Client: What is the target, and where does the binder sit?

Consultant: It is an EthD domain-containing protein from Pleosporineae. The site is mostly helical, with a few loop residues. All structures and binding changes here are computed, and none is confirmed by measurement.

Client: The target sequence is: MTISVIILYTRRADISPAEFRRYIEEVHVPIQKSVMGEYFPLSFSRKYVSRVDSGAGDRLGAPYASRKHGDPASPVVLVGSPDQLGWDMMGEMIFRDELHLQQCYAAINSLKGQQMKDDEENFSETHQLKVVLMSESTAA

The starting minibinder, of 74 residues, is: SEEYARFFADQAEIQDEADELEERIPSMTREELEEQKRELEEKAKEGGENEKRRYSELLRVVKRGLRRLEARAQ

Co-folded model of the target and the binder:
């Protein structure tokens, strides 16, 4: 059975949502690929939280997500408080099996992997980083 | 596998140490943080692979603390 792991990055306050996304996609992911090498996940999808300036909150009637509230960089949260979301990107990594996950995780924490962890400081609040092993998926 | 068990146990100990340092960061002066940074940089250069990993983790905590102090001084 494949294994799913979720990684949650929190954007640094001094970097815009657009720059956060671009830095991860254009700079950080290539470093991840270099460090992880042959142990890179079978897939690594990345989803970024929509921001108020997209207008989606207004179109969906989300009271905290109106463009008239004056914070265009706030997340569009349809239920719950935007202040309590706590993350800005959700990534899902799929591994072949437990050994593949162990190999990748060891590569990340190796001496070579320190460059990847150093690079995370350039775009994220690393003390808020979450990496979570997921149970088997279910569907409605 | 079994061969990774020791590696991950060592990593968990490093993370605990980093977490303890993170808790102390707000009470440290700039001078104390800079001294810690120098000490960690020296140790990270000269140790074996495990020491380099350990001090790299701790160094990131100190550098983040210094960055936050400088941002508040702006």
């Amino acid at each position: 059975m494949t294994i799913s792991v979720i990684i949650l990055y929190t954007r640094r306050a001094d970097i815009s949502p657009a720059e956060f996304r671009r830095y991860i996609e254009e700079v950080h992911v290539p470093i991840q690929k270099s460090v992880m090498g042959e142990y890179f996940p079978l897939s690594f999808s990345r989803k970024y939280v929509s921001r108020v300036d997209s207008g989606a909150g207004d179109r969906l009637g989300a009271p905290y997500a109106s463009r008239k509230h004056g914070d265009p960089a706030s997340p569009v949260v349809l239920v719950g408080s935007p202040d309590q979301l706590g993350w800005d990107m959700m990534g899902e990594m799929i591994f072949r099996d437990e050994l593949h996950l162990q190999q990748c995780y060891a590569a990340i924490n190796s001496l070579k992997g320190q460059q990847m962890k150093d690079d995370e400081e350039n775009f994220s609040e690393t003390h808020q980083l979450k990496v979570v092993l997921m149970s088997e998926s279910t569907a409605a | 596998s079994e061969e990774y068990a020791r590696f991950f146990a060592d990593q968990a100990e490093i993370q605990d140490e980093a977490d303890e340092l993170e808790e102390r960061i707000p009470s440290m002066t700039r001078e104390e943080l800079e001294e810690q940074k120098r000490e960690l940089e020296e140790k990270a250069k000269e140790g074996g692979e495990n020491e380099k990993r350990r001090y790299s983790e701790l160094l990131r905590v100190v550098k983040r603390g210094l960055r936050r102090l400088e941002a508040r001084a702006q």

How do they meet?

Consultant: Binder helix 1 lays Y4, F7, F8 and Q11 against the target stretch from Q102 to N109. Helix 3 runs past target L111 and Q114, then presents R60, R64, R67 and R68 to a region containing acidic D118, E121 and E125. Numbers above 74 always belong to the target, and replacements always to the binder.

Client: In the first step, does S1V/R68Y bind more or less avidly than the start?

Consultant: About equally avidly, by prediction, so the start stays. V1 loses a backbone hydrogen bond to target Q102. Y68 trades the salt bridge with E125 for a hydrogen bond and still engages H127. New contacts from binder R53 and S56 may compensate.

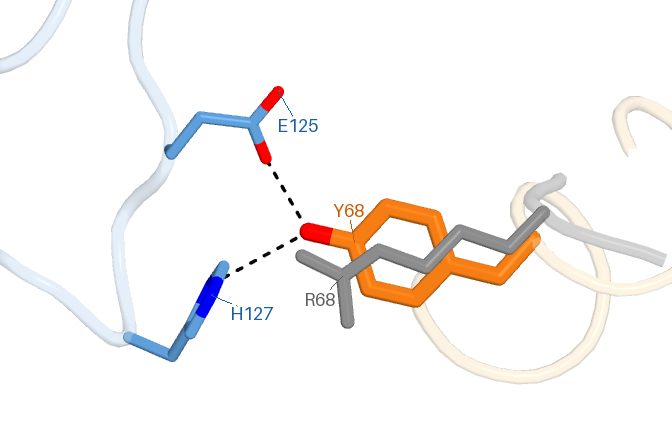
R68Y beside target E125 and H127, with the old side chain gray, the new one orange and target residues blue. These views use one predicted model apiece and draw its polar contacts as dashes; the text counts only contacts that most of the models share.

Client: What would you expect from Y4F/F8N/E22D?

Consultant: Expect weaker binding. F4 shifts from target A106 toward L99, while small, polar N8 keeps Y105 but loses Q102 and A106. Position 22 has little contact either way. Lost packing is a plausible cause, though binder R68 also loses its salt bridge.

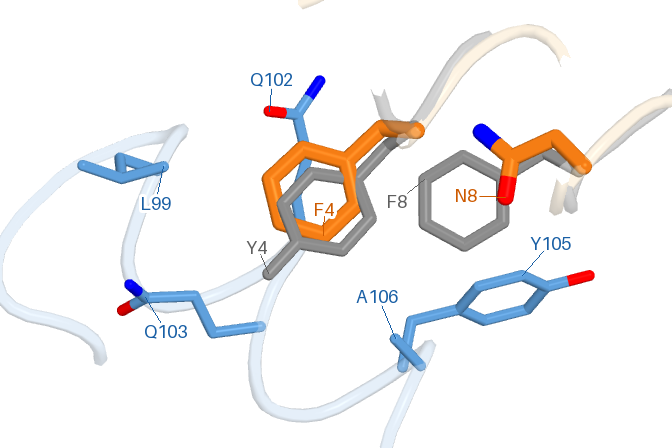
Y4F/F8N with target L99, Q102, Q103, Y105 and A106.

Client: After F8M/E22S, does the binder attach better?

Consultant: No, it is predicted to attach less well. M8 reaches only target Y105, binder Y4 slips off Q103 and A106, and S22 makes no lasting contact. Methionine is hydrophobic, but a flexible chain may be a poor substitute for a broad ring here.

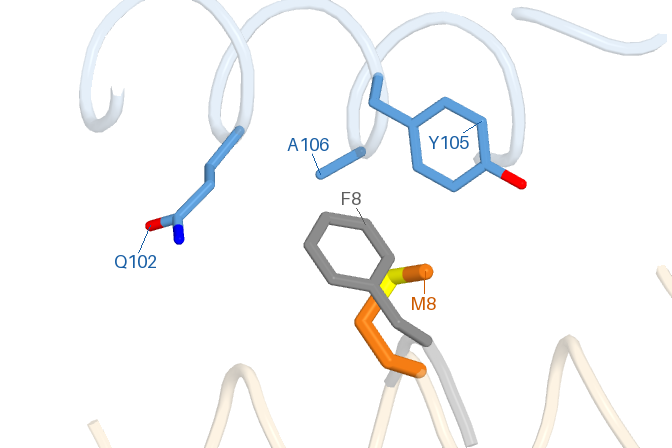
F8M with target Q102, Y105 and A106.

Client: Following F7V/F8T, how does the binder compare with the best design so far?

Consultant: It binds worse in the prediction. V7 trades target N109 for Y105, T8 only grazes Y105, and binder Q11 loses its hydrogen bond to N109. These short, beta-branched residues probably cover less surface, and they generally suit helices less well.

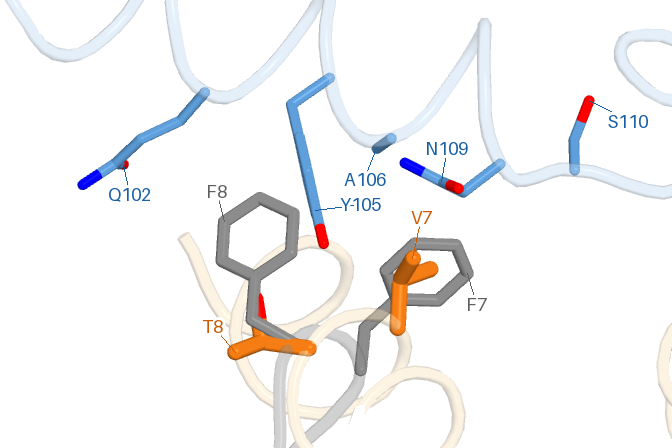
F7V/F8T with target Q102, Y105, A106, N109 and S110.

Client: Would F7V/Q11R tighten or loosen the grip?

Consultant: Loosen it, as modelled. V7 again leaves target N109. R11 still lies against N109 but lacks glutamine's hydrogen bond, and its positive charge near target K117 may be repelled. The salt bridge from binder E57 to K117 also disappears.

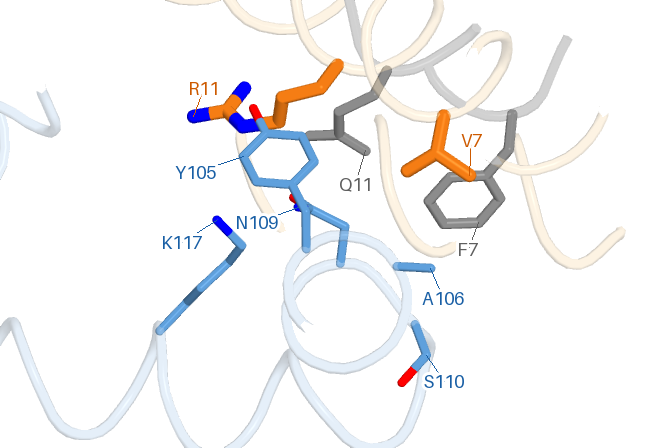
F7V/Q11R with target Y105, A106, N109, S110 and K117.

Client: Does F8W/S56H improve binding?

Consultant: No, predicted binding is on a par, so the start remains the best design so far. W8 keeps target Q102 and Y105, though not A106, and H56 rests on Q114 as serine does. Another aromatic ring seems acceptable at position 8.

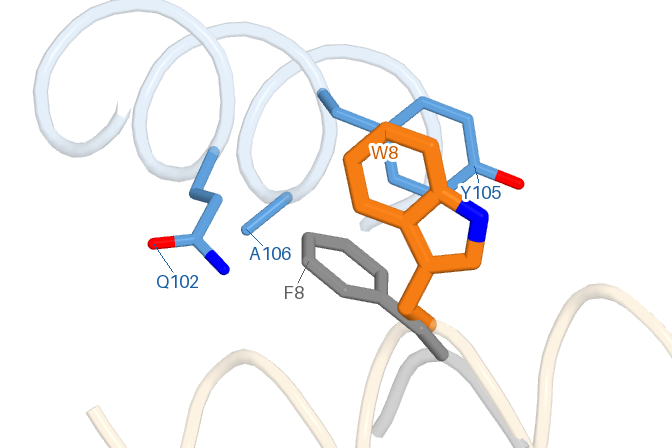
F8W with target Q102, Y105 and A106.

Client: Does S56A/R68K bind more or less avidly?

Consultant: More avidly, by prediction, and both replacements carry forward. A56 stays against target Q114, while K68 keeps the E125 salt bridge and gives up H127. The contacts don't explain the gain, although alanine's preference for helices could contribute.

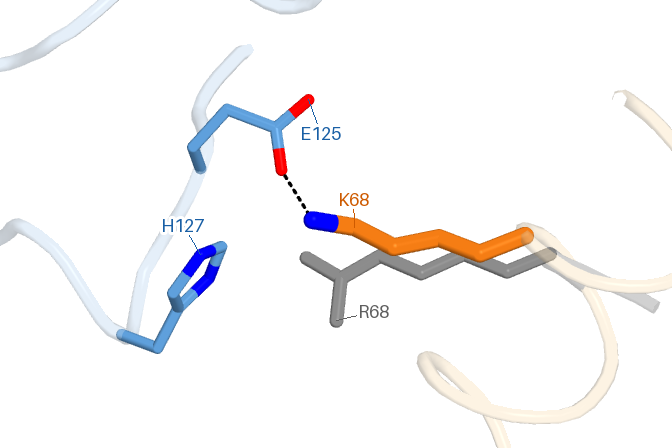
R68K with target E125 and H127.

Client: What should I expect from Q15D/E22H?

Consultant: Expect stronger binding, and this becomes the best design so far. H22 settles against target H127, which glutamate only brushes. Position 15 stays marginal, moving from K117 toward Y105. The new histidine contact may help, but this step does not isolate it.

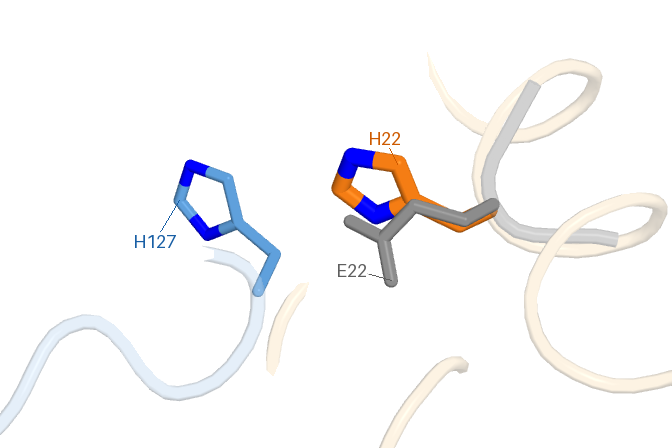
E22H with target H127.

Client: Does the binder attach better after E51G/E70A?

Consultant: No, it is predicted to attach about as before, and neither replacement is kept. Both helix 3 positions lack a persistent target contact before and after, which fits that result.

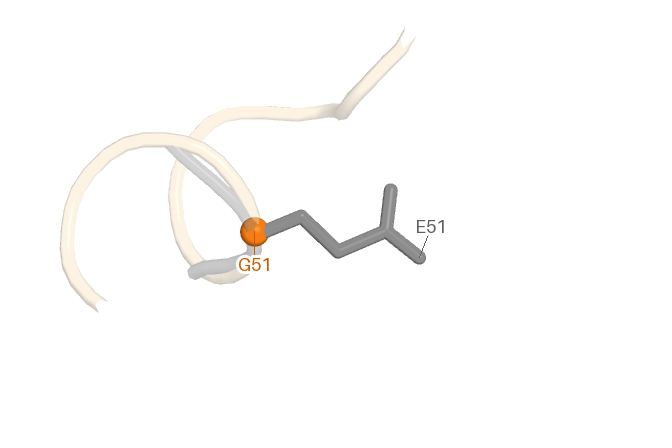
E51G, with no target residue near enough to draw.

Client: How does Q36L/N50V/E57A compare?

Consultant: It binds better in the prediction, and all three are kept. Positions 36 and 50 have no stable contact with the target, and A57 gives up the salt bridge to K117, merely skimming Q114. That bridge appears dispensable, but the contacts leave the improvement unexplained.

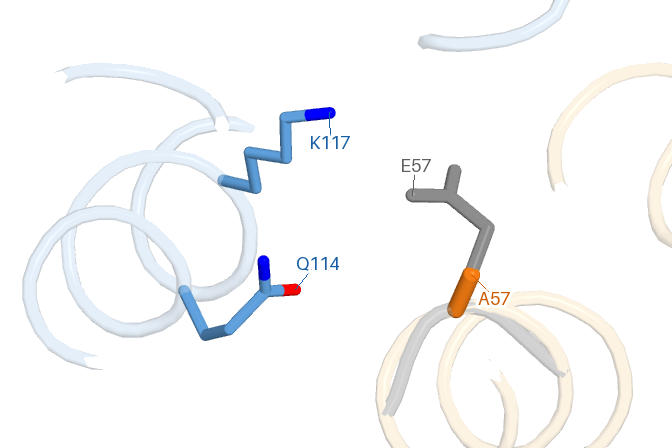
E57A with target Q114 and K117.

Client: Would E23D/K52L/R60F tighten or loosen the grip?

Consultant: Loosen it greatly, as modelled. D23 stays off the interface, and L52 keeps lysine's contact with target L111. F60 still lies on K117, D118 and E121, but cannot make arginine's hydrogen bond to Q114 or salt bridge to D118. Binder R64 also loses its bridge to E121. Packing alone probably cannot satisfy this charged patch.

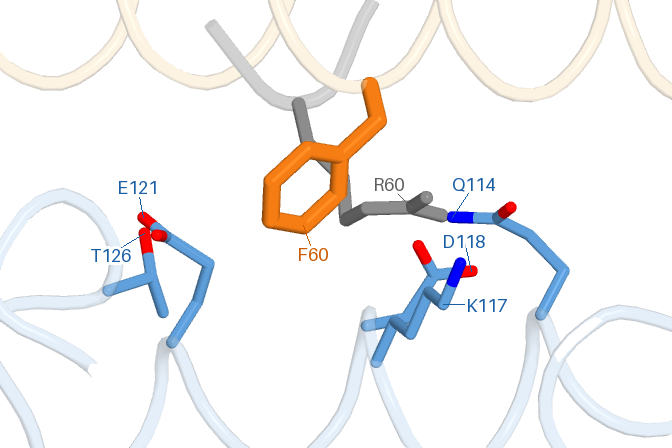
R60F with target Q114, K117, D118, E121 and T126.

Client: Is binding improved with F8L/K52L/R67Q?

Consultant: No, predicted binding declines. L8 holds only target Y105, and binder Y4 again loses Q103 and A106, suggesting that the ring at 8 helps seat its neighbour. L52 stays on L111, while Q67 largely withdraws from target R12, which could also matter.

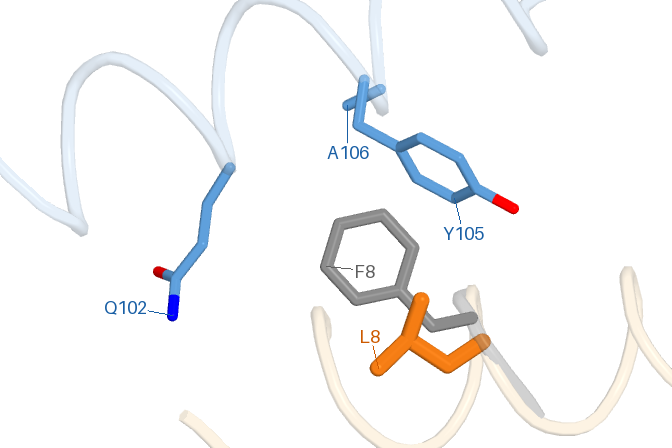
F8L with target Q102, Y105 and A106.

Client: Does E23D/R60E bind more or less avidly?

Consultant: Far less avidly, by prediction. No reliable bound arrangement emerges, so the new contacts are unknown. Glutamate in arginine's place would plausibly repel target D118 and E121. E23D accompanies both replacements of R60, but binder E23 has no regular target contact, making position 60 the likelier cause.

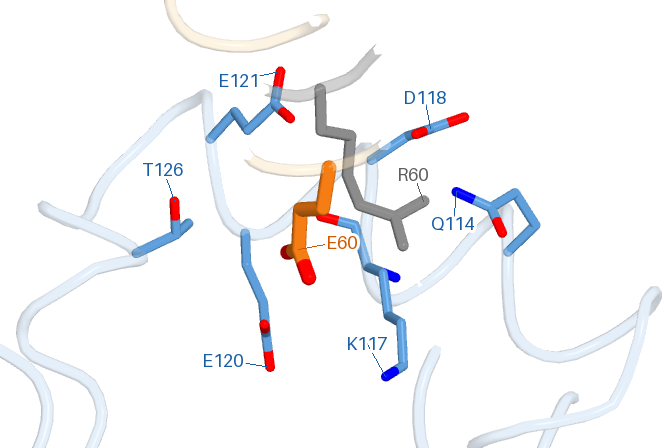
R60E with target Q114, K117, D118, E120, E121 and T126.

Client: What would you expect with Y4K/D15F?

Consultant: Expect weaker binding. K4 hydrogen-bonds to target Q102 but loses tyrosine's packing against Q103 and A106. F15 only brushes Y105, N109 and K117, so its ring apparently does not make up the difference.

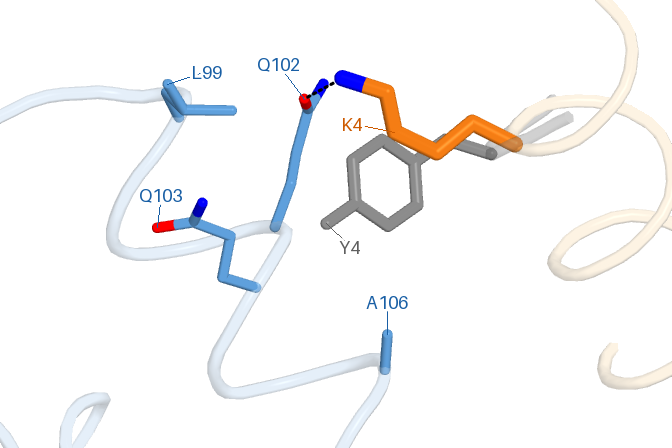
Y4K with target L99, Q102, Q103 and A106.

Client: After Y4L/F8L, does it attach better?

Consultant: No, it is predicted to attach far less well. L4 keeps only target Q102, and L8 keeps Q102 and Y105, so neither reaches A106. Since leucine is hydrophobic too, the size and flatness of the rings probably matter.

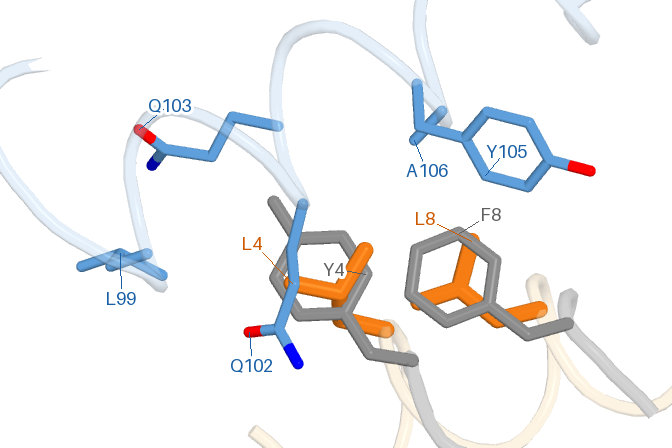
Y4L/F8L with target L99, Q102, Q103, Y105 and A106.

Client: Following F7L/D15E, how does it compare?

Consultant: It binds comparably in the prediction, and the replacements are not kept. L7 retains target A106 but loses N109, and E15 remains at the fringe of Y105. Position 7 seems able to do without a ring.

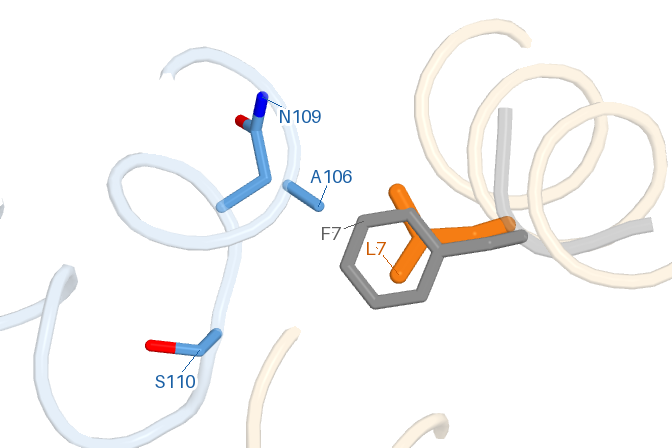
F7L with target A106, N109 and S110.

Client: Would R67K/K68Y tighten or loosen the grip?

Consultant: Loosen it, as modelled. K67 stays near the positive charge of target R12 without packing against it. Y68 loses the E125 salt bridge and finds no lasting partner. In the first step, tyrosine there hydrogen-bonds to E125 and H127, which may explain why that variant holds level.

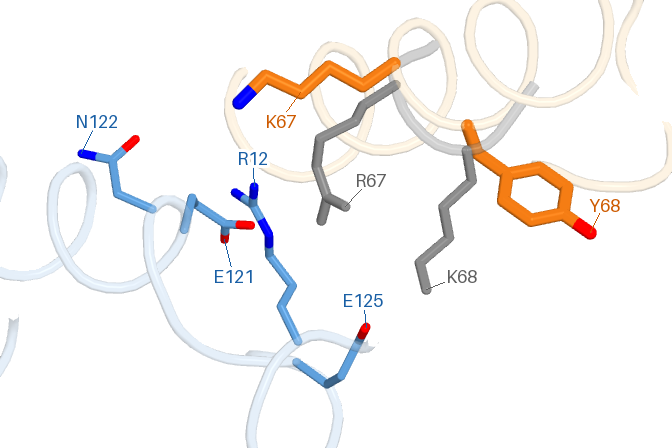
R67K/K68Y with target R12, E121, N122 and E125.

Client: Which design is best overall?

Consultant: The one carrying Q15D/E22H/Q36L/N50V/S56A/E57A/R68K. It is predicted to bind far better than the start, with a confidently modelled interface. Its sequence is: SEEYARFFADQAEIDDEADELHERIPSMTREELEELKRELEEKAKEGGEVEKRRYAALLRVVKRGLRKLEARAQ

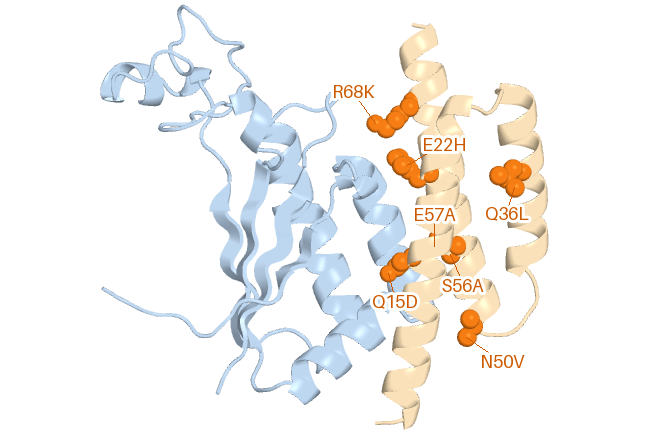
The whole final complex, with the target pale blue, the binder pale orange and side chains that differ from the start as orange spheres.

Client: What does this target want from a binder?

Consultant: On helix 1, the predictions favor aromatic rings at 4 and 8, covering target Q102, Q103, Y105 and A106. They go with phenylalanine or leucine at 7, glutamine at 11 to hydrogen-bond with N109, and histidine at 22 against H127.

On helix 3, they favor arginine at 60 to engage target Q114 and D118. The best design also pairs binder R64 with E121 and K68 with E125, rests R67 on target R12, and needs only alanine at 56 and 57.

Because replacements come in groups, these assignments are inferences. The predictions argue against non-aromatic residues at 4 and 8, valine at 7, positive charge at 11, and a hydrophobic or acidic residue at 60.